# Nanobody replacements at the surface of an ArsR family regulator

The site on this bacterial ArsR family transcriptional regulator poses a problem of mixed chemistry. Hydrophobic, polar and charged groups lie close together across a helix, strands and loops, so a nanobody must cover nonpolar surface without leaving buried polar groups unpaired.

Target sequence: MLAATDRFETDLATLAEQAKALSHPARLRILQVLAERDECICGEIVDDLPLAQATVSRHLKKLKEAGLVQGTIDGPRVCYCLDRDALARLRGACDAFFGGLDLPAQPPSGECC

Starting nanobody sequence: QVQLVESGGGLVQPGGSLRLSCAASGRGSPLDDFEAIAWFRQAPGQGLEAVATIAQFIDEIYYADSVKGRFTISRDNSKNTLYLQMNSLRAEDTAVYYCAAMGFDGSGSEYWGQGTLVTVSS

Computed backbone of the complex, before any changes:
Amino acid sequence: MLAATDRFETDLATLAEQAKALSHPARLRILQVLAERDECICGEIVDDLPLAQATVSRHLKKLKEAGLVQGTIDGPRVCYCLDRDALARLRGACDAFFGGLDLPAQPPSGECC
Amino acid sequence: QVQLVESGGGLVQPGGSLRLSCAASGRGSPLDDFEAIAWFRQAPGQGLEAVATIAQFIDEIYYADSVKGRFTISRDNSKNTLYLQMNSLRAEDTAVYYCAAMGFDGSGSEYWGQGTLVTVSS
């Protein structure tokens, strides 16, 4: 029996799953922290989260299930890093999706940094 | 919270086998939200050694080099029980064995059992 998401084009189902994974501020912050490193992080992510509690593992699990982070085992420890190729593909999928909606031109945004 | 209780330890001759069990209790599925579930051991006068680990979220298993090919870690999903099958036991496997359920490093989600003694002696 196929899952309900199989009623839609694969592109839309994948985009929806990845958008769902991004729909929590803790998970967005986790991605930012992981992006600050060139290598996988084995355990030190907690100090940088305002919601650093027993649920960090659940957020990492959701990001992993959506294919946005990669996990690997290093001895007895589990380490995570971004799946940078997957995130770049998600960026392109979002661009293609919104581009197909015939939206008006957006004024230039201000930059902070 | 989660409680972990080990059982199955005892005295065994070299070359023998034991199966350790770690029963988890708590609300719902007490092991499901931990990054790793594992067996550790501590021999007299030694530090803790990671023996075998299931990294649940990435579906990978780690074994210490000293036990590869002899020990097998497994989990019974329906019973919330972690197992360690220990075959071809050696004197150097004598230790107190602990099970653990661990969050992503330092998250405060670590739970440990009380330990079960395994003695391998003639």

All structures and outcomes here are a structural model's predictions, plausible but untested by experiment. Numbering is sequential along each chain and follows no antibody scheme. Every replacement is in the binder, and each candidate is compared with the parent sequence, the best design up to that point.

1. E35->F/A55->Y/F104->M ranks far worse than the starting sequence. In the parent, E35 in CDR1 lies against target V78 and Y80 and hydrogen-bonds to Y80, A55 in CDR2 grazes target I73 and V78, and F104 in CDR3 covers target C42, G43, I45, L60 and Y80. The candidate has no reliable pose. Phenylalanine cannot supply the glutamate's hydrogen bond, which may be part of the cost.

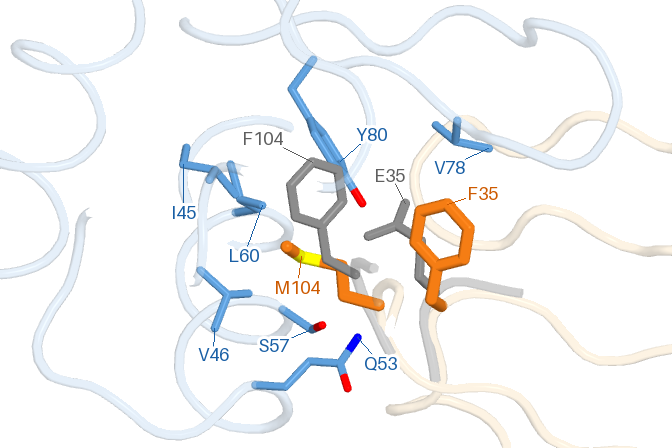
F104->M and E35->F are shown with old side chains in gray, new ones in orange, and target residues including I45, L60, V78 and Y80 in blue. Each close-up shows one of several predicted models, with close polar atoms joined by dashes; some don't hold up in repeat predictions, and the text doesn't count them.

2. E35->H/A36->L/F104->N is predicted to diminish binding. Binder A36 in CDR1 has no stable contact, whereas E35 and F104 both meet target Y80. No dependable pose emerges, but a small polar asparagine plausibly suits the nonpolar surface of target I45 and L60 less than a phenyl ring does.

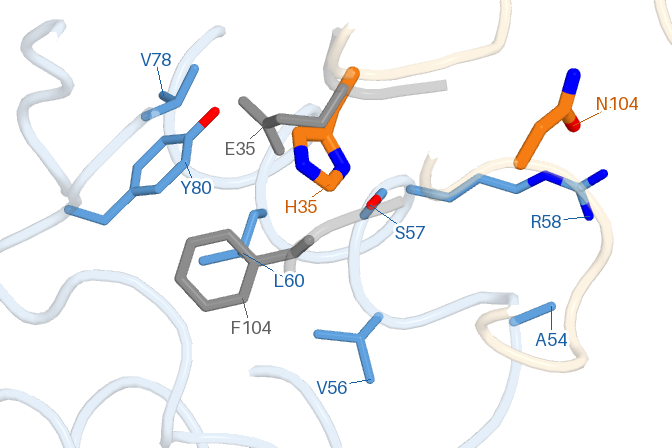
F104->N and E35->H are overlaid on the parent pose near target S57, L60, V78 and Y80.

3. With S109->F alone, predicted affinity falls sharply. This CDR3 serine only brushes target A54, and the candidate cannot be placed with confidence. So slight a contact does not explain the loss, although a bulky ring might disturb the loop.

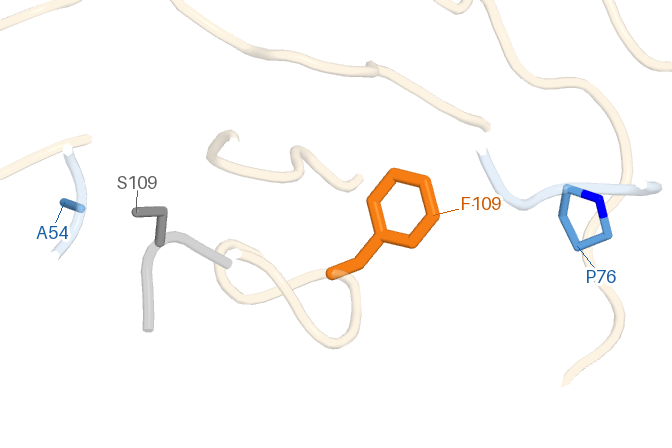
S109->F is superimposed on the parent pose with target A54 and P76.

4. A36->L/F57->Q/E110->F scores far below the parent sequence. Binder F57 in CDR2 rests against target S57 and K61 on the helix, while A36 and the CDR3 residue E110 make no lasting contact. The new arrangement is uncertain, and the loss cannot be assigned to one replacement.

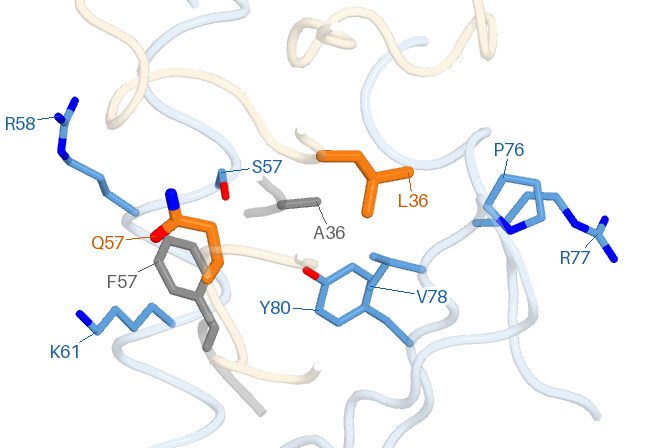
F57->Q and A36->L appear with target S57, K61, P76 and V78.

5. E35->L/F57->D/F104->W is expected to hurt binding. Leucine removes the group that hydrogen-bonds to target Y80, aspartate removes the ring lying on target S57 and K61, and tryptophan needs more room near target L60. Any of these could matter, and there is no trustworthy pose to distinguish them.

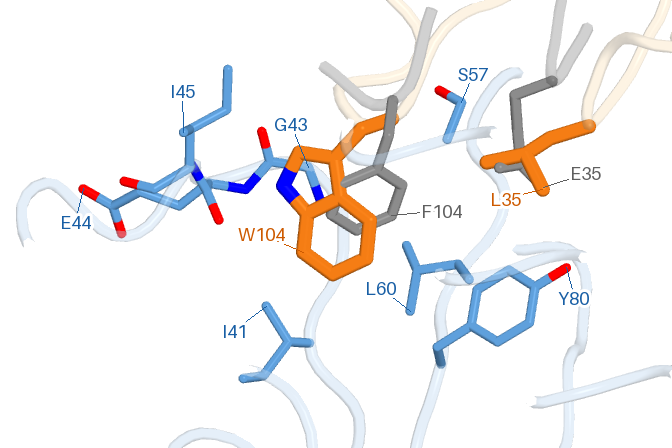
F104->W and E35->L are drawn with target G43, I45, L60 and Y80.

6. D32->W/D105->E/G106->L ranks worse. In the parent, D32 in CDR1 lightly touches target K61, D105 in CDR3 forms a salt bridge with target R77, and G106 has no regular partner. The candidate's placement is unresolved. Glutamate keeps the charge, so its extra length or the bulk added elsewhere may be responsible.

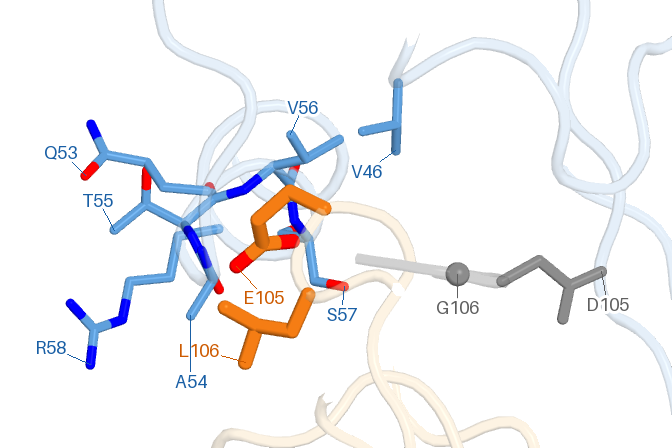
D105->E and G106->L are laid onto the parent pose beside target V46, Q53, A54 and S57.

7. Predicted affinity drops steeply with E35->W/F57->Y/S109->F. The candidate loses the carboxylate beside target Y80, adds a hydroxyl to the ring facing target S57 and K61, and finds no convincing pose. S109->F is already damaging alone in candidate 3, so little can be inferred about the other replacements.

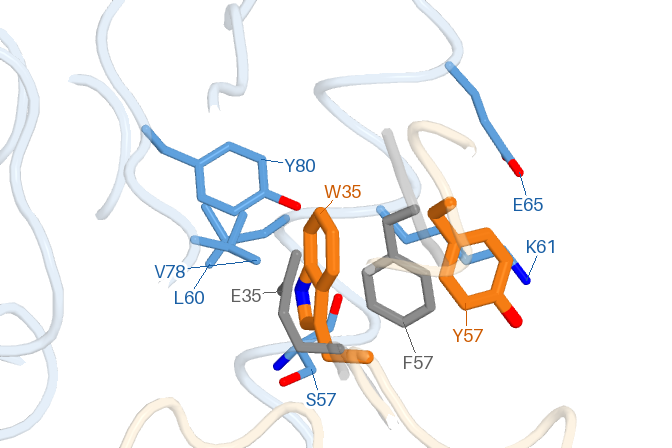
E35->W and F57->Y are overlaid on the parent pose with target S57, K61, V78 and Y80.

8. F57->Q by itself scores below the parent sequence. The ring that lies along target S57 and K61 is gone, and the glutamine's contacts cannot be established. In this background, a flexible amide apparently fails to compensate for the lost packing.

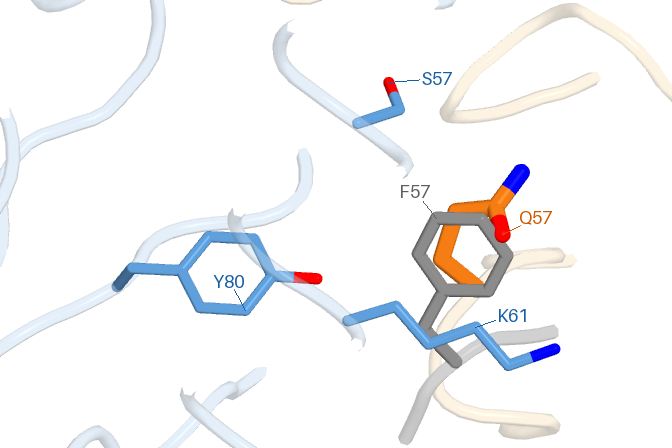
F57->Q is shown with target S57, K61 and Y80.

9. F57->Q/M102->R/E110->F is predicted to boost binding and becomes the parent sequence. Binder Q57 hydrogen-bonds to target S57 and lies against S57 and L60. Previously unengaged CDR3 positions now reach target P76, with R102 bonding to its backbone and F110 resting against it. The pose shifts: binder A55 settles onto target V78, while F104 loses target C42, G43 and its backbone bond to S57. Since F57->Q hurts alone, its accommodation here probably depends on one or both CDR3 replacements.

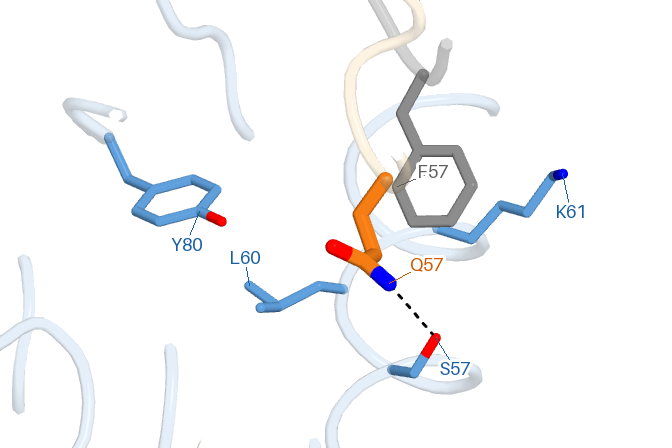
F57->Q appears among target S57, L60, K61 and Y80.

10. A55->M/R102->L/F104->L ranks far below the new parent. There, A55 fits against target I73 and V78, R102 bonds to the target P76 backbone, and F104 covers target V56, S57 and L60. No reliable pose results. Leucine cannot reproduce the arginine's hydrogen bond, and methionine may crowd the strands.

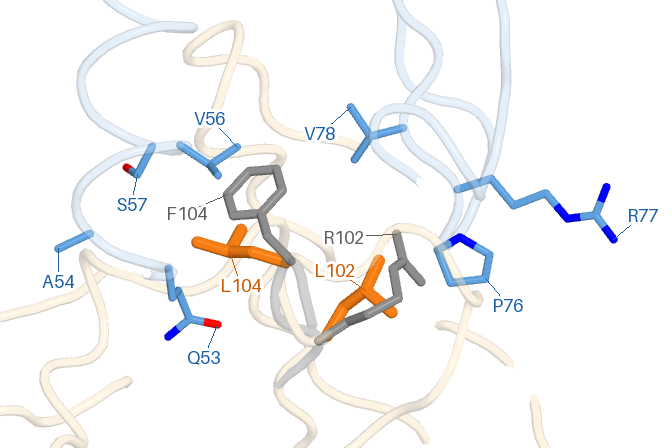
F104->L and R102->L are superimposed on the parent pose near target V56, S57, P76 and V78.

11. D33->Y/E35->G/G103->A is expected to hurt binding severely. Binder D33 in CDR1 contacts target A54, E35 engages target V78 and Y80, and G103 in CDR3 skims target Q53. Removing the glutamate side chain is a plausible cause, but the pose is uncertain and that replacement is not isolated.

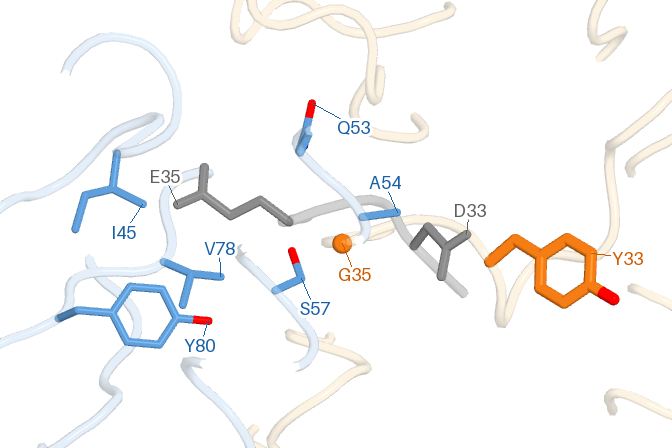
E35->G and D33->Y are drawn with target Q53, A54, V78 and Y80.

12. With D105->R, predicted affinity rises sharply, and the replacement is carried forward. In the current parent, D105 no longer holds its original salt bridge or any stable contact. Arginine hydrogen-bonds to the backbone of target V46, L49 and L51, although binder F104 loses a backbone bond to target Q53. The long side chain and its guanidinium donors probably suit this loop's carbonyl oxygens, to which aspartate cannot donate.

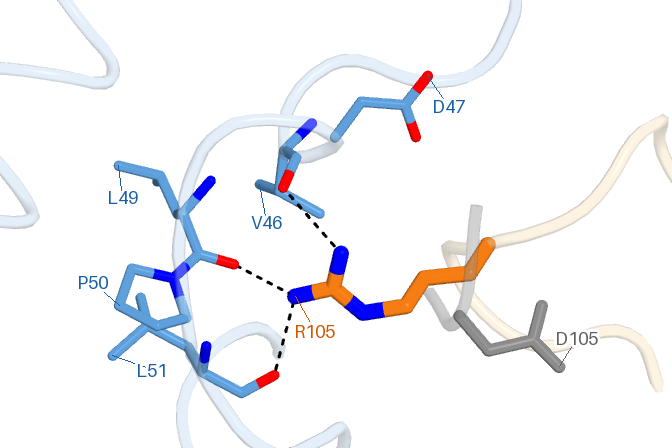
D105->R is shown beside target V46, D47, L49, P50 and L51.

13. T53->N/Y62->F/F104->Y scores far below the parent sequence. In CDR2, binder T53 contacts target I73 and P76 and bonds to the G75 backbone, while Y62 lies over target I73 and G75. Binder F104 sits on the target helix. The candidate lacks a dependable pose, though altered shape at position 53 or a buried hydroxyl at 104 could be costly.

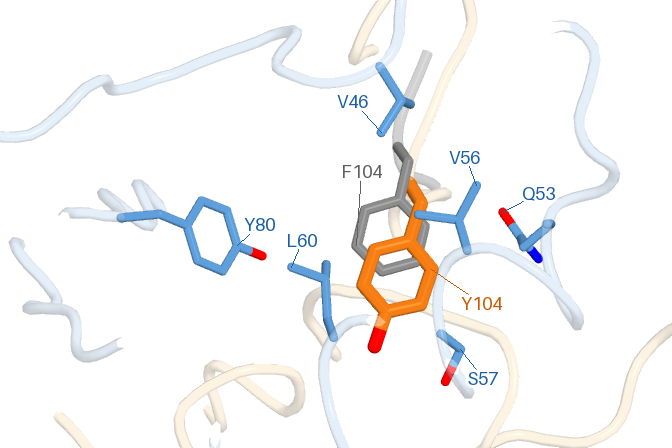
F104->Y is overlaid on the parent pose with target Q53, V56, S57 and L60.

14. I37->V leaves predicted affinity essentially unchanged and is not retained. Neither side chain at this CDR1 position makes a persistent target contact, which may be why removing a methyl group matters so little.

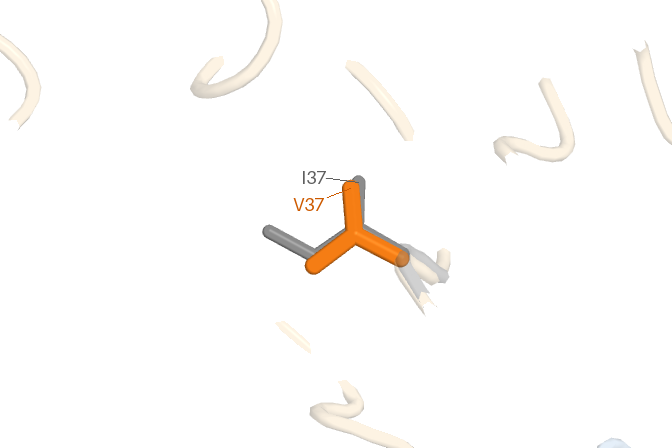
I37->V is shown with no target residue near enough to draw.

15. I58->T/G103->D/R105->N is predicted to diminish binding greatly. The parent's I58 in CDR2 lies against target G71, T72 and Y80, G103 grazes target Q53, and R105 bonds to the target loop backbone. The new contacts are unresolved. Asparagine is probably too short to substitute for arginine, and threonine offers less nonpolar surface than isoleucine.

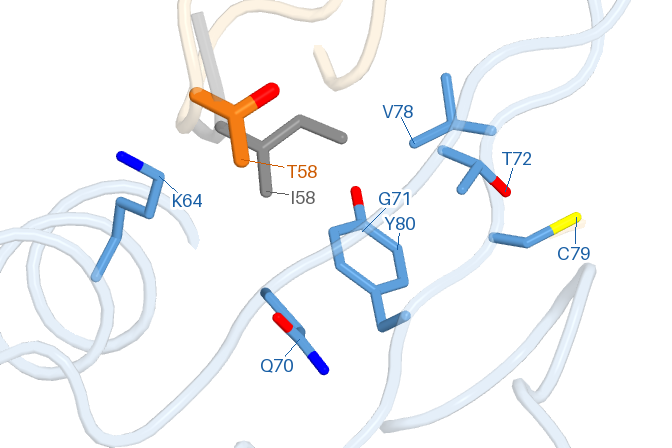
I58->T is laid onto the parent pose near target K64, G71, T72 and Y80.

16. G28->D/I58->L/E60->K ranks better and becomes the parent sequence. In CDR2, K60 exchanges the glutamate's packing against target I73 for a hydrogen bond to the target G71 backbone. Binder L58 keeps target G71 and Y80 but loses T72, and position 28 in CDR1 still only brushes target Q53. The lysine's bond is a reasonable explanation, although no candidate tests it alone.

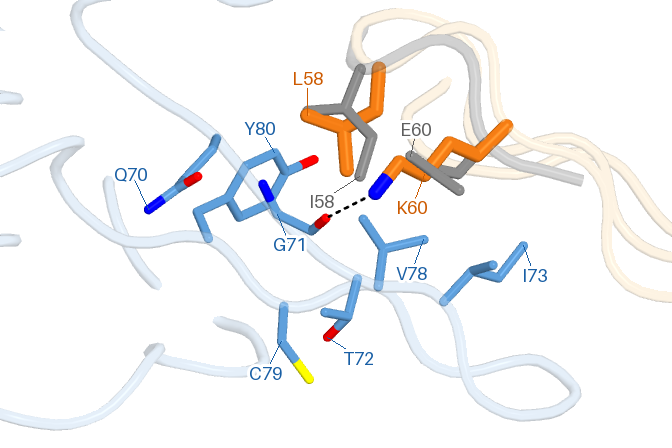
I58->L and E60->K appear with target G71, T72, I73 and Y80.

17. Predicted affinity falls steeply with A36->L/Q57->F/R105->D. Binder L36 packs against target P76 and V78, which alanine hardly reaches, and L58 and Y62 also gain contacts. However, F57 lacks the hydrogen bond to target S57, D105 loses the bonds to target V46, D47, L49 and L51, and binder D32 loses its links to target S57 and K61. The added packing seems unable to offset these polar losses, consistent with candidate 12.

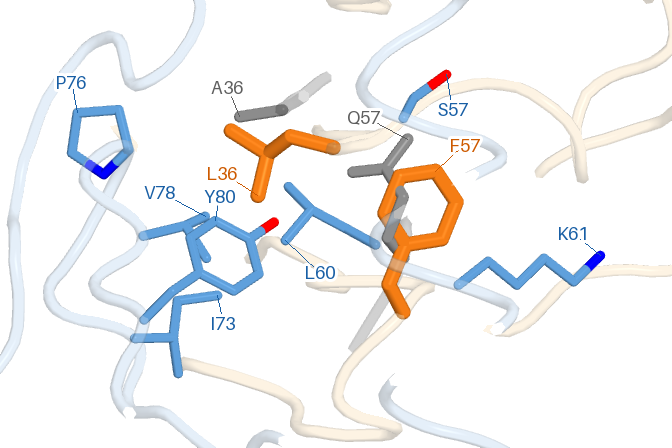
Q57->F and A36->L are drawn with target S57, K61, P76 and V78.

18. E35->D ranks far worse than the parent sequence. Aspartate keeps both the packing against target V78 and Y80 and the hydrogen bond to Y80, so local contacts do not explain the result. Elsewhere, binder D32 loses its salt bridge to target K61, D33 leaves target Q53 and Q57 leaves target L60, while binder F104 and G106 gain contacts. The shorter side chain may preserve its bond only by displacing other parts of the interface.

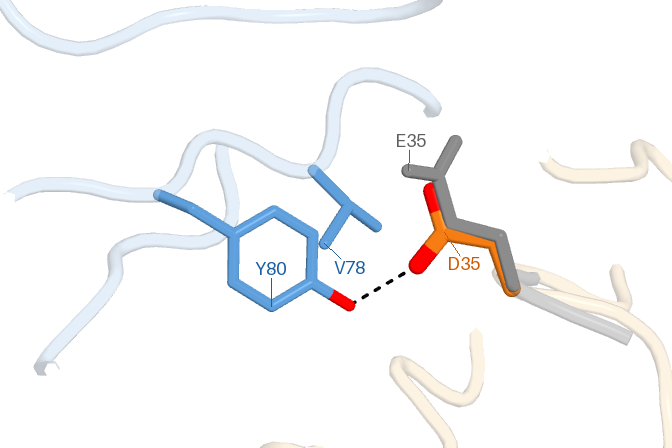
E35->D is shown against target V78 and Y80.

19. A55->W/Q56->Y/F104->S is expected to hurt binding substantially. Binder A55 sits against target V78, its CDR2 neighbour Q56 scarcely meets target K61, and F104 covers target Q53, V56, S57 and L60. With no reliable pose, crowding by tryptophan and loss of the phenyl ring remain possible causes.

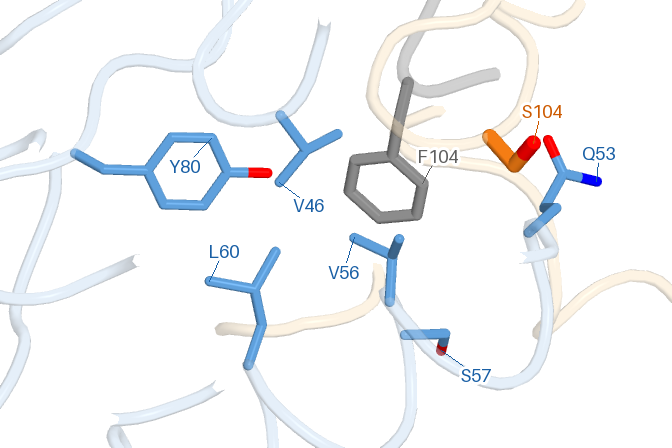
F104->S is superimposed on the parent pose with target Q53, V56, S57 and L60.

The best design overall is candidate 16, which carries G28->D/F57->Q/I58->L/E60->K/M102->R/D105->R/E110->F. It ranks far better than the starting sequence, and its interface is predicted with confidence.

Final nanobody sequence: QVQLVESGGGLVQPGGSLRLSCAASGRDSPLDDFEAIAWFRQAPGQGLEAVATIAQQLDKIYYADSVKGRFTISRDNSKNTLYLQMNSLRAEDTAVYYCAARGFRGSGSFYWGQGTLVTVSS

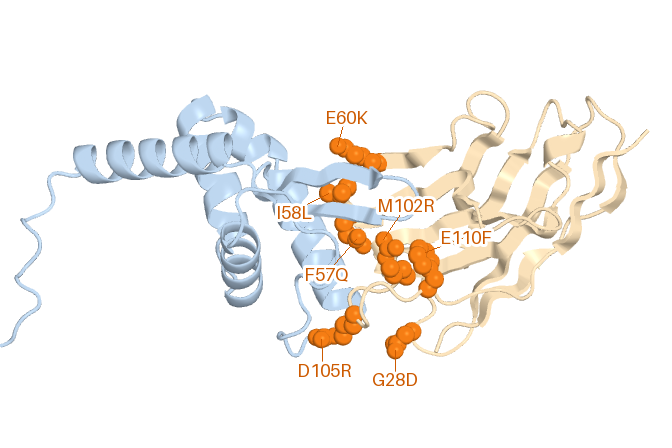
The whole final complex is shown with the target in pale blue, the binder in pale orange, and side chains that differ from the start as orange spheres.

For this target, the predictions favor long hydrogen-bond donors that reach exposed backbone. The clearest case is arginine at binder position 105, which engages target V46, D47, L49 and L51 and is the only replacement predicted to help on its own. Binder R102 and K60 follow the same pattern at target P76 and G71, although each arrives with other replacements.

Along the target helix, the favored design places phenylalanine at binder position 104 and glutamine at 57, the latter favored only alongside R102 and F110, while binder D32 pairs with target K61. Across the strands and their connecting loop, it keeps a full-length glutamate at 35 for target Y80, a small alanine at 55 and an aliphatic residue at 58. Binder T53, Y62 and F110 together cover target I73, G75 and P76.

The predictions argue against shortening binder E35, placing phenylalanine at 109, or trading polar contacts for additional packing. Every candidate that replaces F104 or enlarges A55 also ranks worse, although those replacements occur only in combinations.